Mutating a minibinder against a RICIN domain-containing protein

The target is a RICIN domain-containing protein from Actinomycetes.

Target sequence: MSSTTSRLRGSGSGRCLDVTNASTAAGSAVVIWDCHTPASQLWTTWPGGEIRVYGDKCLDTENQGTANGTRVLIGSCNGQAGQKWTLGADGSVTNVHSGLCLDVNQAATANGSRLILWSCNNQSNQKWARG

Starting binder sequence: MLTEEQREAMRDMGLYLRILRAQRADGLSPFDPAVVAVVEYAKDVLEGLPREIRRRYLRRMRRIL

Co-folded model of the target and the binder:
Amino acid sequence: MSSTTSRLRGSGSGRCLDVTNASTAAGSAVVIWDCHTPASQLWTTWPGGEIRVYGDKCLDTENQGTANGTRVLIGSCNGQAGQKWTLGADGSVTNVHSGLCLDVNQAATANGSRLILWSCNNQSNQKWARG
Amino acid sequence: MLTEEQREAMRDMGLYLRILRAQRADGLSPFDPAVVAVVEYAKDVLEGLPREIRRRYLRRMRRIL
């Protein structure tokens, strides 16, 4: 399996996974935002399950949480299970540690809407495509 | 004098170089699709910058790759 760099576009919103305010700081929130070409929307998926932004930050869960509603953020890549994701052929992005899916909170579509972990339900706000 | 749009592009270029350095340090070749994708995004951003600034960034990318 090889690494792939692309935007991740949400099917429910038509918007892209982004880091709020293009922040590089660990702990920064992940949101959806209108798709364009900033580095904050370029995610590199790695064979080991990491989804990286900025080369050294990883899609992560707040405090390694495993509950529905756990906030999704970026963290310094550290190999912990909370930073491991499976990209499913059905468009889902599943957190390995929790078994929960990357979800746009409340199925919102607006710029700045936050990402959480939520029970996988096959709804469009849990579907992501490269591009 | 650079526009705000051009200043944003230069900030993005800094981040693209950071990504490329990390990818190379992790052992990805310059021909790896993940690396090539970043280079293509960076080149698109460079089109909005003055020629001499663009050439300097292209040289920096070449040194990393």

Every structure and binding effect described here is computed, and none is measured.

Q: The binder's D26, in helix 1, packs against the target's W46 and forms a salt bridge with its R52. Is the target predicted to be bound less tightly after D26I?

A: Yes, far less tightly. The variant cannot be placed on the target with confidence. Isoleucine offers neither charge nor hydrogen bonds, so this spot may need a polar group. The starting binder remains the working design.

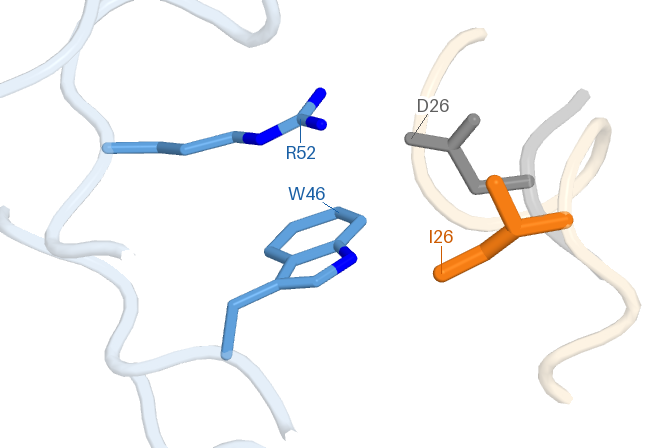
D26I beside the target's W46 and R52, with the old side chain gray, the new one orange and target residues blue. Only one of the repeated predictions is pictured each time, with dashes for its possible hydrogen bonds; some don't hold up in repeat predictions, and the text doesn't count them.

Q: The binder's A22, in helix 1, rests against the target's G55. Is complex formation predicted to be favoured or disfavoured by A22Y?

A: Favoured. Tyrosine keeps that contact and also packs against the target's D56 and hydrogen-bonds to it. Its ring probably covers loop surface that alanine cannot reach. A22Y joins the working design.

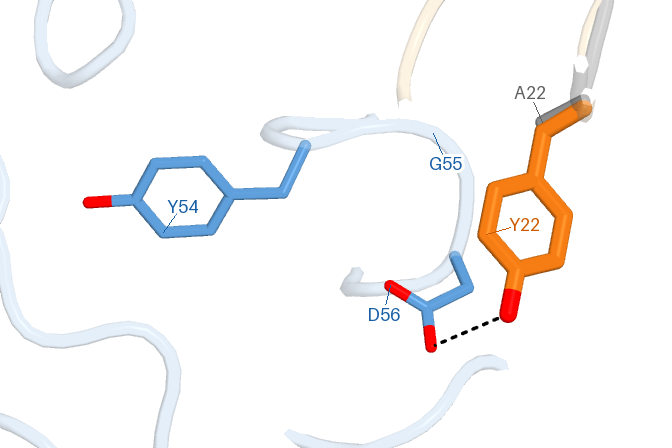
A22Y with the target's Y54, G55 and D56.

Q: The binder's A34, in helix 2, packs against the target's S3 and T4, and its backbone hydrogen-bonds to T5. Would you expect A34G to destabilise the complex?

A: Yes, the complex is likely much destabilised. Glycine only grazes the target's S3 and T5, and the binder's Q23, A37 and V38 all lose hold of T5. In this design, the methyl group seems to help seat helix 2. A34 stays.

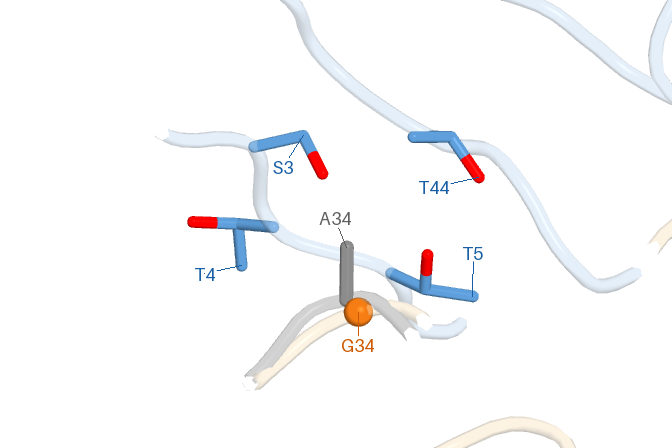
A34G with the target's S3, T4, T5 and T44.

Q: The binder's Y22 lies on the target's G55 and D56, hydrogen-bonding to the latter. Is binding predicted to be less tight after Y22R?

A: Yes, much less tight. Arginine packs on the same residues but loses the hydrogen bond and brings positive charge near the target's R52. The binder's Q23 also loses its bond to the target's T5. Charge repulsion is a plausible cause, and Y22 is kept.

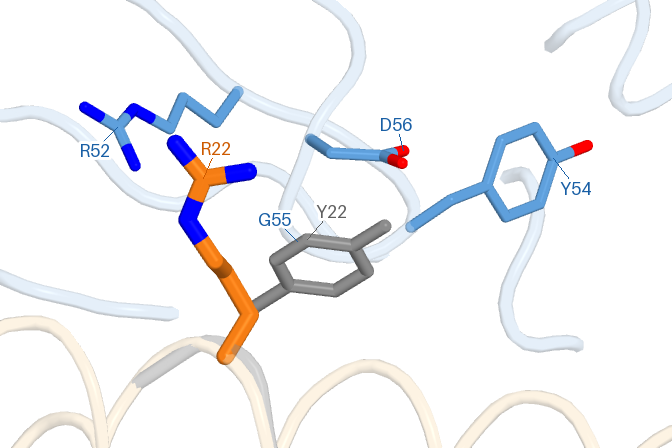
Y22R with the target's R52, Y54, G55 and D56.

Q: The binder's V38, in helix 2, touches the target's T5. Do the predictions have V38K favouring or disfavouring complex formation?

A: Disfavouring it. Lysine packs on the target's L42 instead. The binder's D12 and L15 gain contacts with the target's A39 and T24 respectively, but its Y22 loses the hydrogen bond to D56 and its A34 no longer packs on S3 and T4. The long, charged side chain probably shifts the binder, so valine stays.

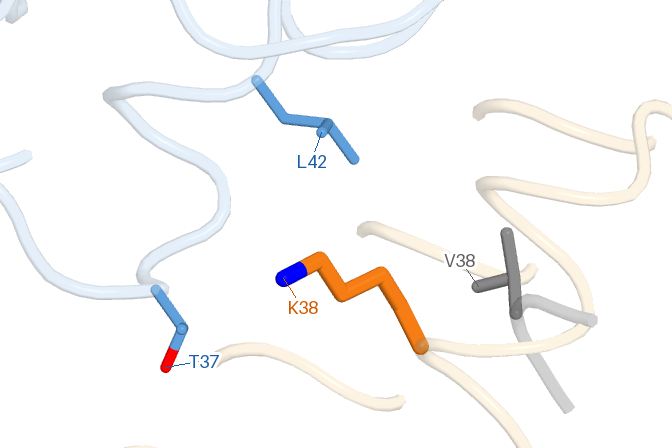
V38K with the target's T37 and L42, the old binder laid onto the new pose.

Q: The binder's L28, in the loop between helices 1 and 2, packs against the target's W46. Would you expect L28K to destabilise the complex?

A: Yes, it is likely to be greatly destabilised. Lysine still touches W46 and adds a hydrogen bond to the target's S3. That bond apparently cannot make up for replacing a nonpolar partner of the tryptophan with a charged one. The mutation is dropped.

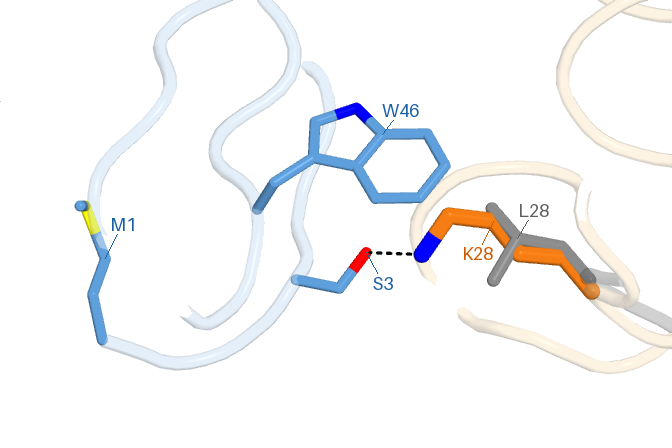
L28K with the target's M1, S3 and W46.

Q: The binder's I19, in helix 1, sits against the target's Y54. Will modelled binding be less tight after I19M?

A: No, about equally tight. Methionine also packs on Y54, and the binder's R18 picks up a contact with the target's T24. Either hydrophobic side chain seems able to cover the ring. The working design keeps I19.

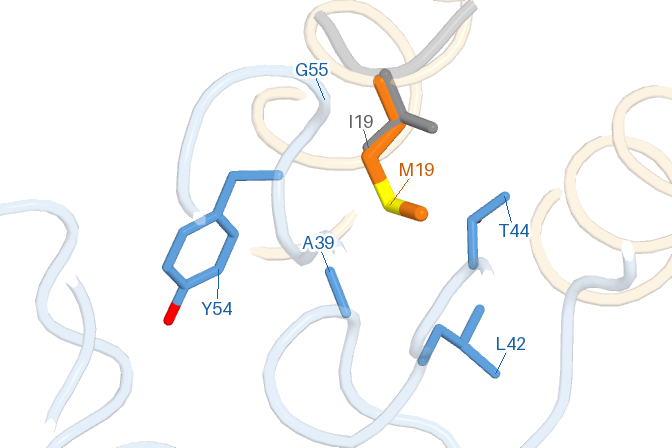
I19M with the target's A39, L42, T44, Y54 and G55.

Q: The binder's A34 lies against the target's S3 and T4, with a backbone hydrogen bond to T5. Is complex formation predicted to be favoured or disfavoured by A34I?

A: Strongly disfavoured. Isoleucine keeps these contacts and reaches the target's T44, but the binder's Q23 loses its hydrogen bond to T5. A branched side chain may be too bulky where helix 2 comes so close to the target. A34 is retained.

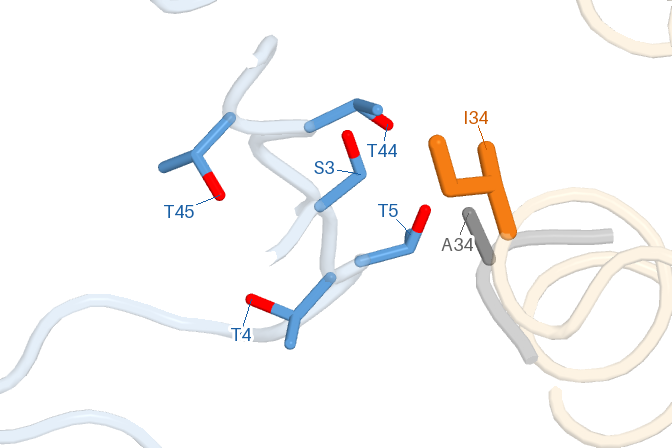
A34I with the target's S3, T4, T5, T44 and T45.

Q: The binder's Y41, in helix 2, packs against the target's T37 and L42. Would you expect Y41Q to destabilise the complex?

A: Yes, the predicted loss of stability is large. Glutamine touches both residues and even hydrogen-bonds to T37. A broad aromatic ring probably covers this partly nonpolar patch better than a flexible amide does. Y41 stays.

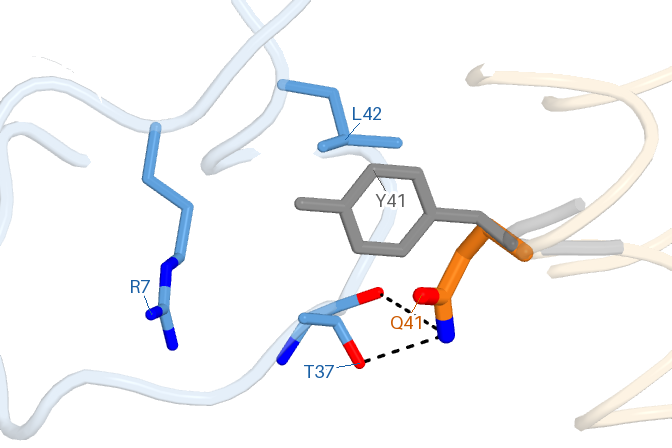
Y41Q with the target's R7, T37 and L42.

Q: The binder's R18, in helix 1, packs on the target's Y54, hydrogen-bonds to its backbone and forms a salt bridge with D56, while lying near the positively charged K57. Is the target predicted to be bound less tightly after R18D?

A: No, about as tightly as before. Aspartate makes no lasting contact with the target. Perhaps arginine's attractions are largely offset by repulsion from K57, so that little is lost overall. R18 remains in the working design.

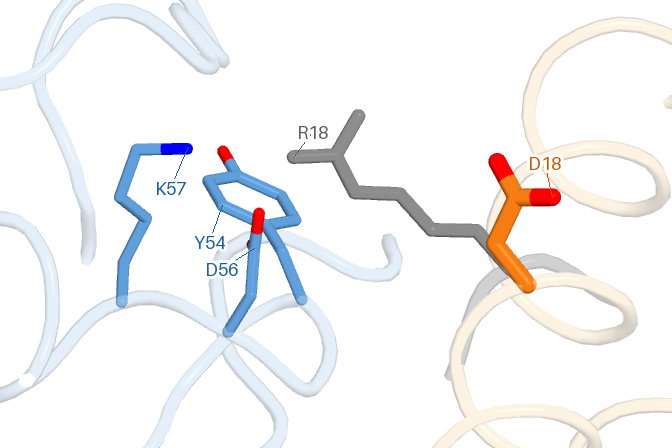
R18D with the target's Y54, D56 and K57.

Q: The binder's L15, in helix 1, packs against the target's A39 and Y54. Does L15I favour or disfavour the modelled complex?

A: It disfavours it. Isoleucine touches the same residues, so the contacts do not explain the difference. Branching next to the backbone may suit the helix or the local fit less well. Leucine is kept.

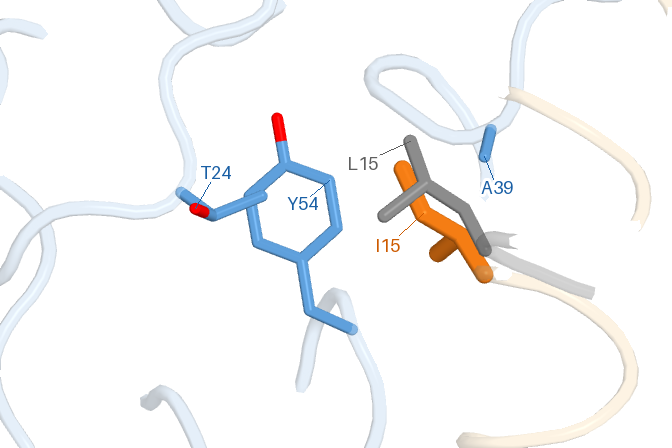
L15I with the target's T24, A39 and Y54.

Q: The binder's R18 interacts with the target's Y54 and D56 and lies close to its K57. Would you expect R18F to destabilise the complex?

A: Yes, it is likely destabilised by a wide margin, and no reliable binding pose emerges. Since aspartate is tolerated, the lost salt bridge is unlikely to be the whole reason. A bulky nonpolar ring may be ill suited to these charged surroundings. R18 stays.

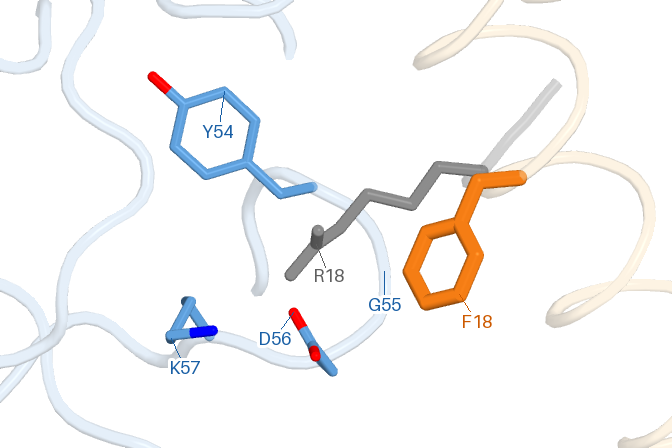
R18F with the target's Y54, G55, D56 and K57.

Q: The binder's L15 rests on the target's A39 and Y54. Is binding predicted to be less tight after L15H?

A: Yes, far less tight. Histidine reaches both residues, but it is flat and polar. Together with L15I, this suggests that the site is sensitive to both shape and hydrophobicity. The working design is unchanged.

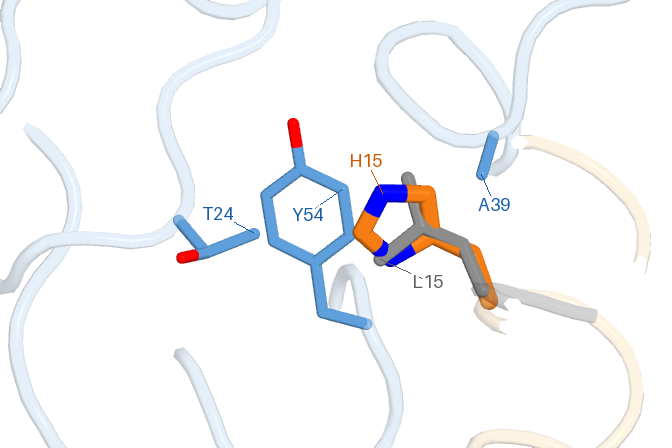
L15H with the target's T24, A39 and Y54.

Q: The binder's D32, in the loop before helix 2, only brushes the target's M1 and S3. Is complex formation predicted to be favoured or disfavoured by D32L?

A: Heavily disfavoured, with the binder's position left uncertain. Such faint contacts do not account for the loss. Aspartate often caps the start of a helix, so leucine may unsettle the binder's own structure. D32 is kept.

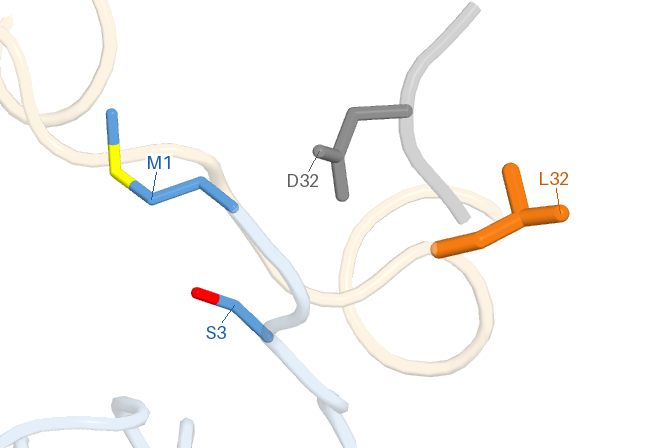
D32L with the target's M1 and S3, the variant laid onto the earlier design's pose.

Q: The binder's loop residue L28 touches the target's W46. Would you expect L28F to destabilise the complex?

A: No, the complex is likely stabilised. Phenylalanine packs against the target's S3, W46 and P47. The binder's Q23 now packs on W46, its D26 hydrogen-bonds to W46, and its D12 bonds to the backbone of the target's A39. A larger nonpolar face probably suits the tryptophan and proline. L28F joins A22Y in the working design.

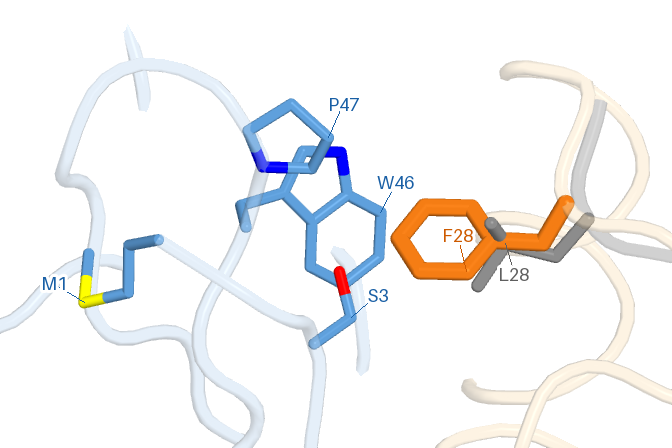
L28F with the target's M1, S3, W46 and P47.

Q: The binder's Y22 covers the target's G55 and D56 and hydrogen-bonds to D56. Will the target be bound less tightly in the model after Y22K?

A: Yes, much less tightly. Lysine packs on the target's W46 and G55, leaves D56 and comes near R52. As with arginine, losing the ring and adding a repelling charge probably both hurt. Y22 stays.

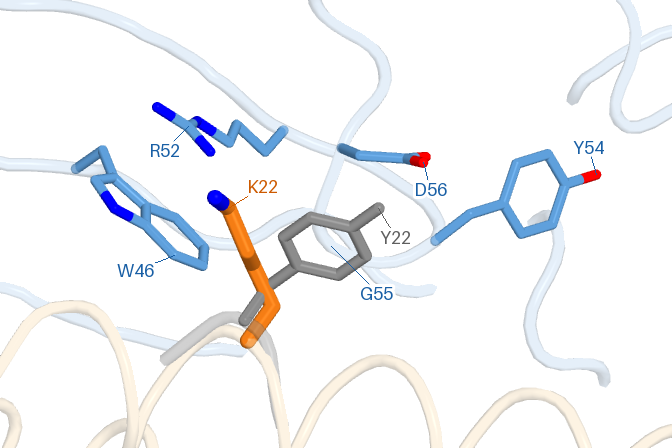
Y22K with the target's W46, R52, Y54, G55 and D56.

Q: With F28 now in the binder, its R18 still bonds to the target's Y54 backbone and pairs with D56, near K57. Is R18F predicted to favour or disfavour complex formation in this setting?

A: To disfavour it strongly. Phenylalanine packs against D56 without any of arginine's polar bonds. Setting a nonpolar ring against a carboxylate is probably costly, and the mutation is again discarded.

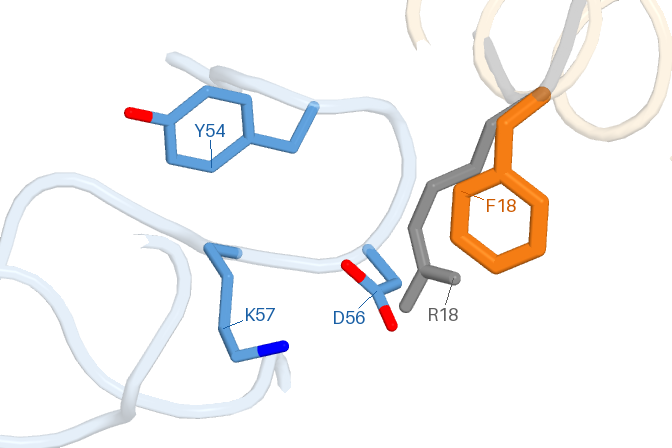
R18F with the target's Y54, D56 and K57.

Q: The binder's A34 still packs on the target's S3 and T4 and bonds through its backbone to T5. With F28 present, would you expect A34G to destabilise the complex?

A: No, the complex is likely stabilised. Glycine keeps the bond to T5 and adds a backbone-to-backbone hydrogen bond with the target's S3. The binder's Q23 switches its hydrogen bond from T5 to S3, its F28 reaches the target's S2, and its L15 reaches T24, although its D26 loses the salt bridge with R52.

The earlier A34G variant differs only in having leucine at position 28, so the benefit depends on F28. The ring may hold the target's N-terminal stretch in place, letting glycine bring the backbones together. A34G enters the working design.

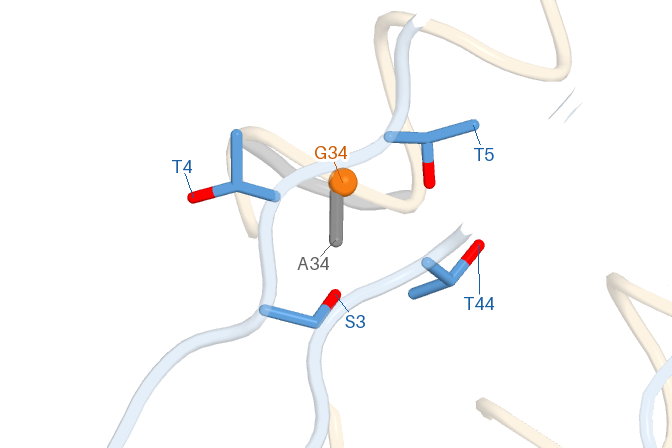
A34G with the target's S3, T4, T5 and T44.

The best design overall carries A22Y, L28F and A34G. It is predicted to bind far better than the starting binder, with a confidently modelled interface.

Final binder sequence: MLTEEQREAMRDMGLYLRILRYQRADGFSPFDPGVVAVVEYAKDVLEGLPREIRRRYLRRMRRIL

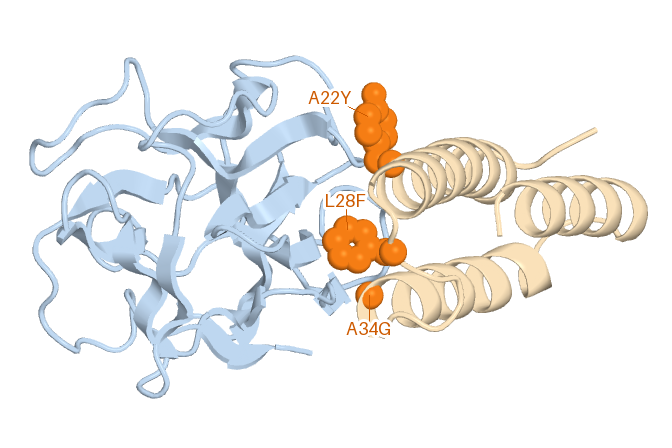
The whole final complex, with the target pale blue, the binder pale orange and side chains that differ from the start as orange spheres.

For this target, the predictions favour hydrophobic side chains on its A39 and Y54: leucine at binder position 15, and isoleucine or methionine at 19. They favour aromatic rings at binder position 22 over the target's G55 and D56, at 28 against W46 and P47, and at 41 on T37 and L42. The binder's Y16 also bonds to the target's T37 backbone and packs on A39 and L42, though it is never varied.

Near the target's N-terminus, the predictions favour valine over lysine at binder position 38 and a small residue at 34, with glycine preferred only alongside F28. They also favour keeping the binder's D26 and D32, which in the final model hydrogen-bond to the target's W46 and S3 respectively. Binder position 18 accepts arginine or aspartate.

The changes to avoid, by these predictions, are positive charge at binder positions 22 and 28, bulk at 34, polar replacements at 15 and 41, and nonpolar ones at 18, 26 and 32. An extra hydrogen bond does not appear to compensate for giving up good nonpolar packing.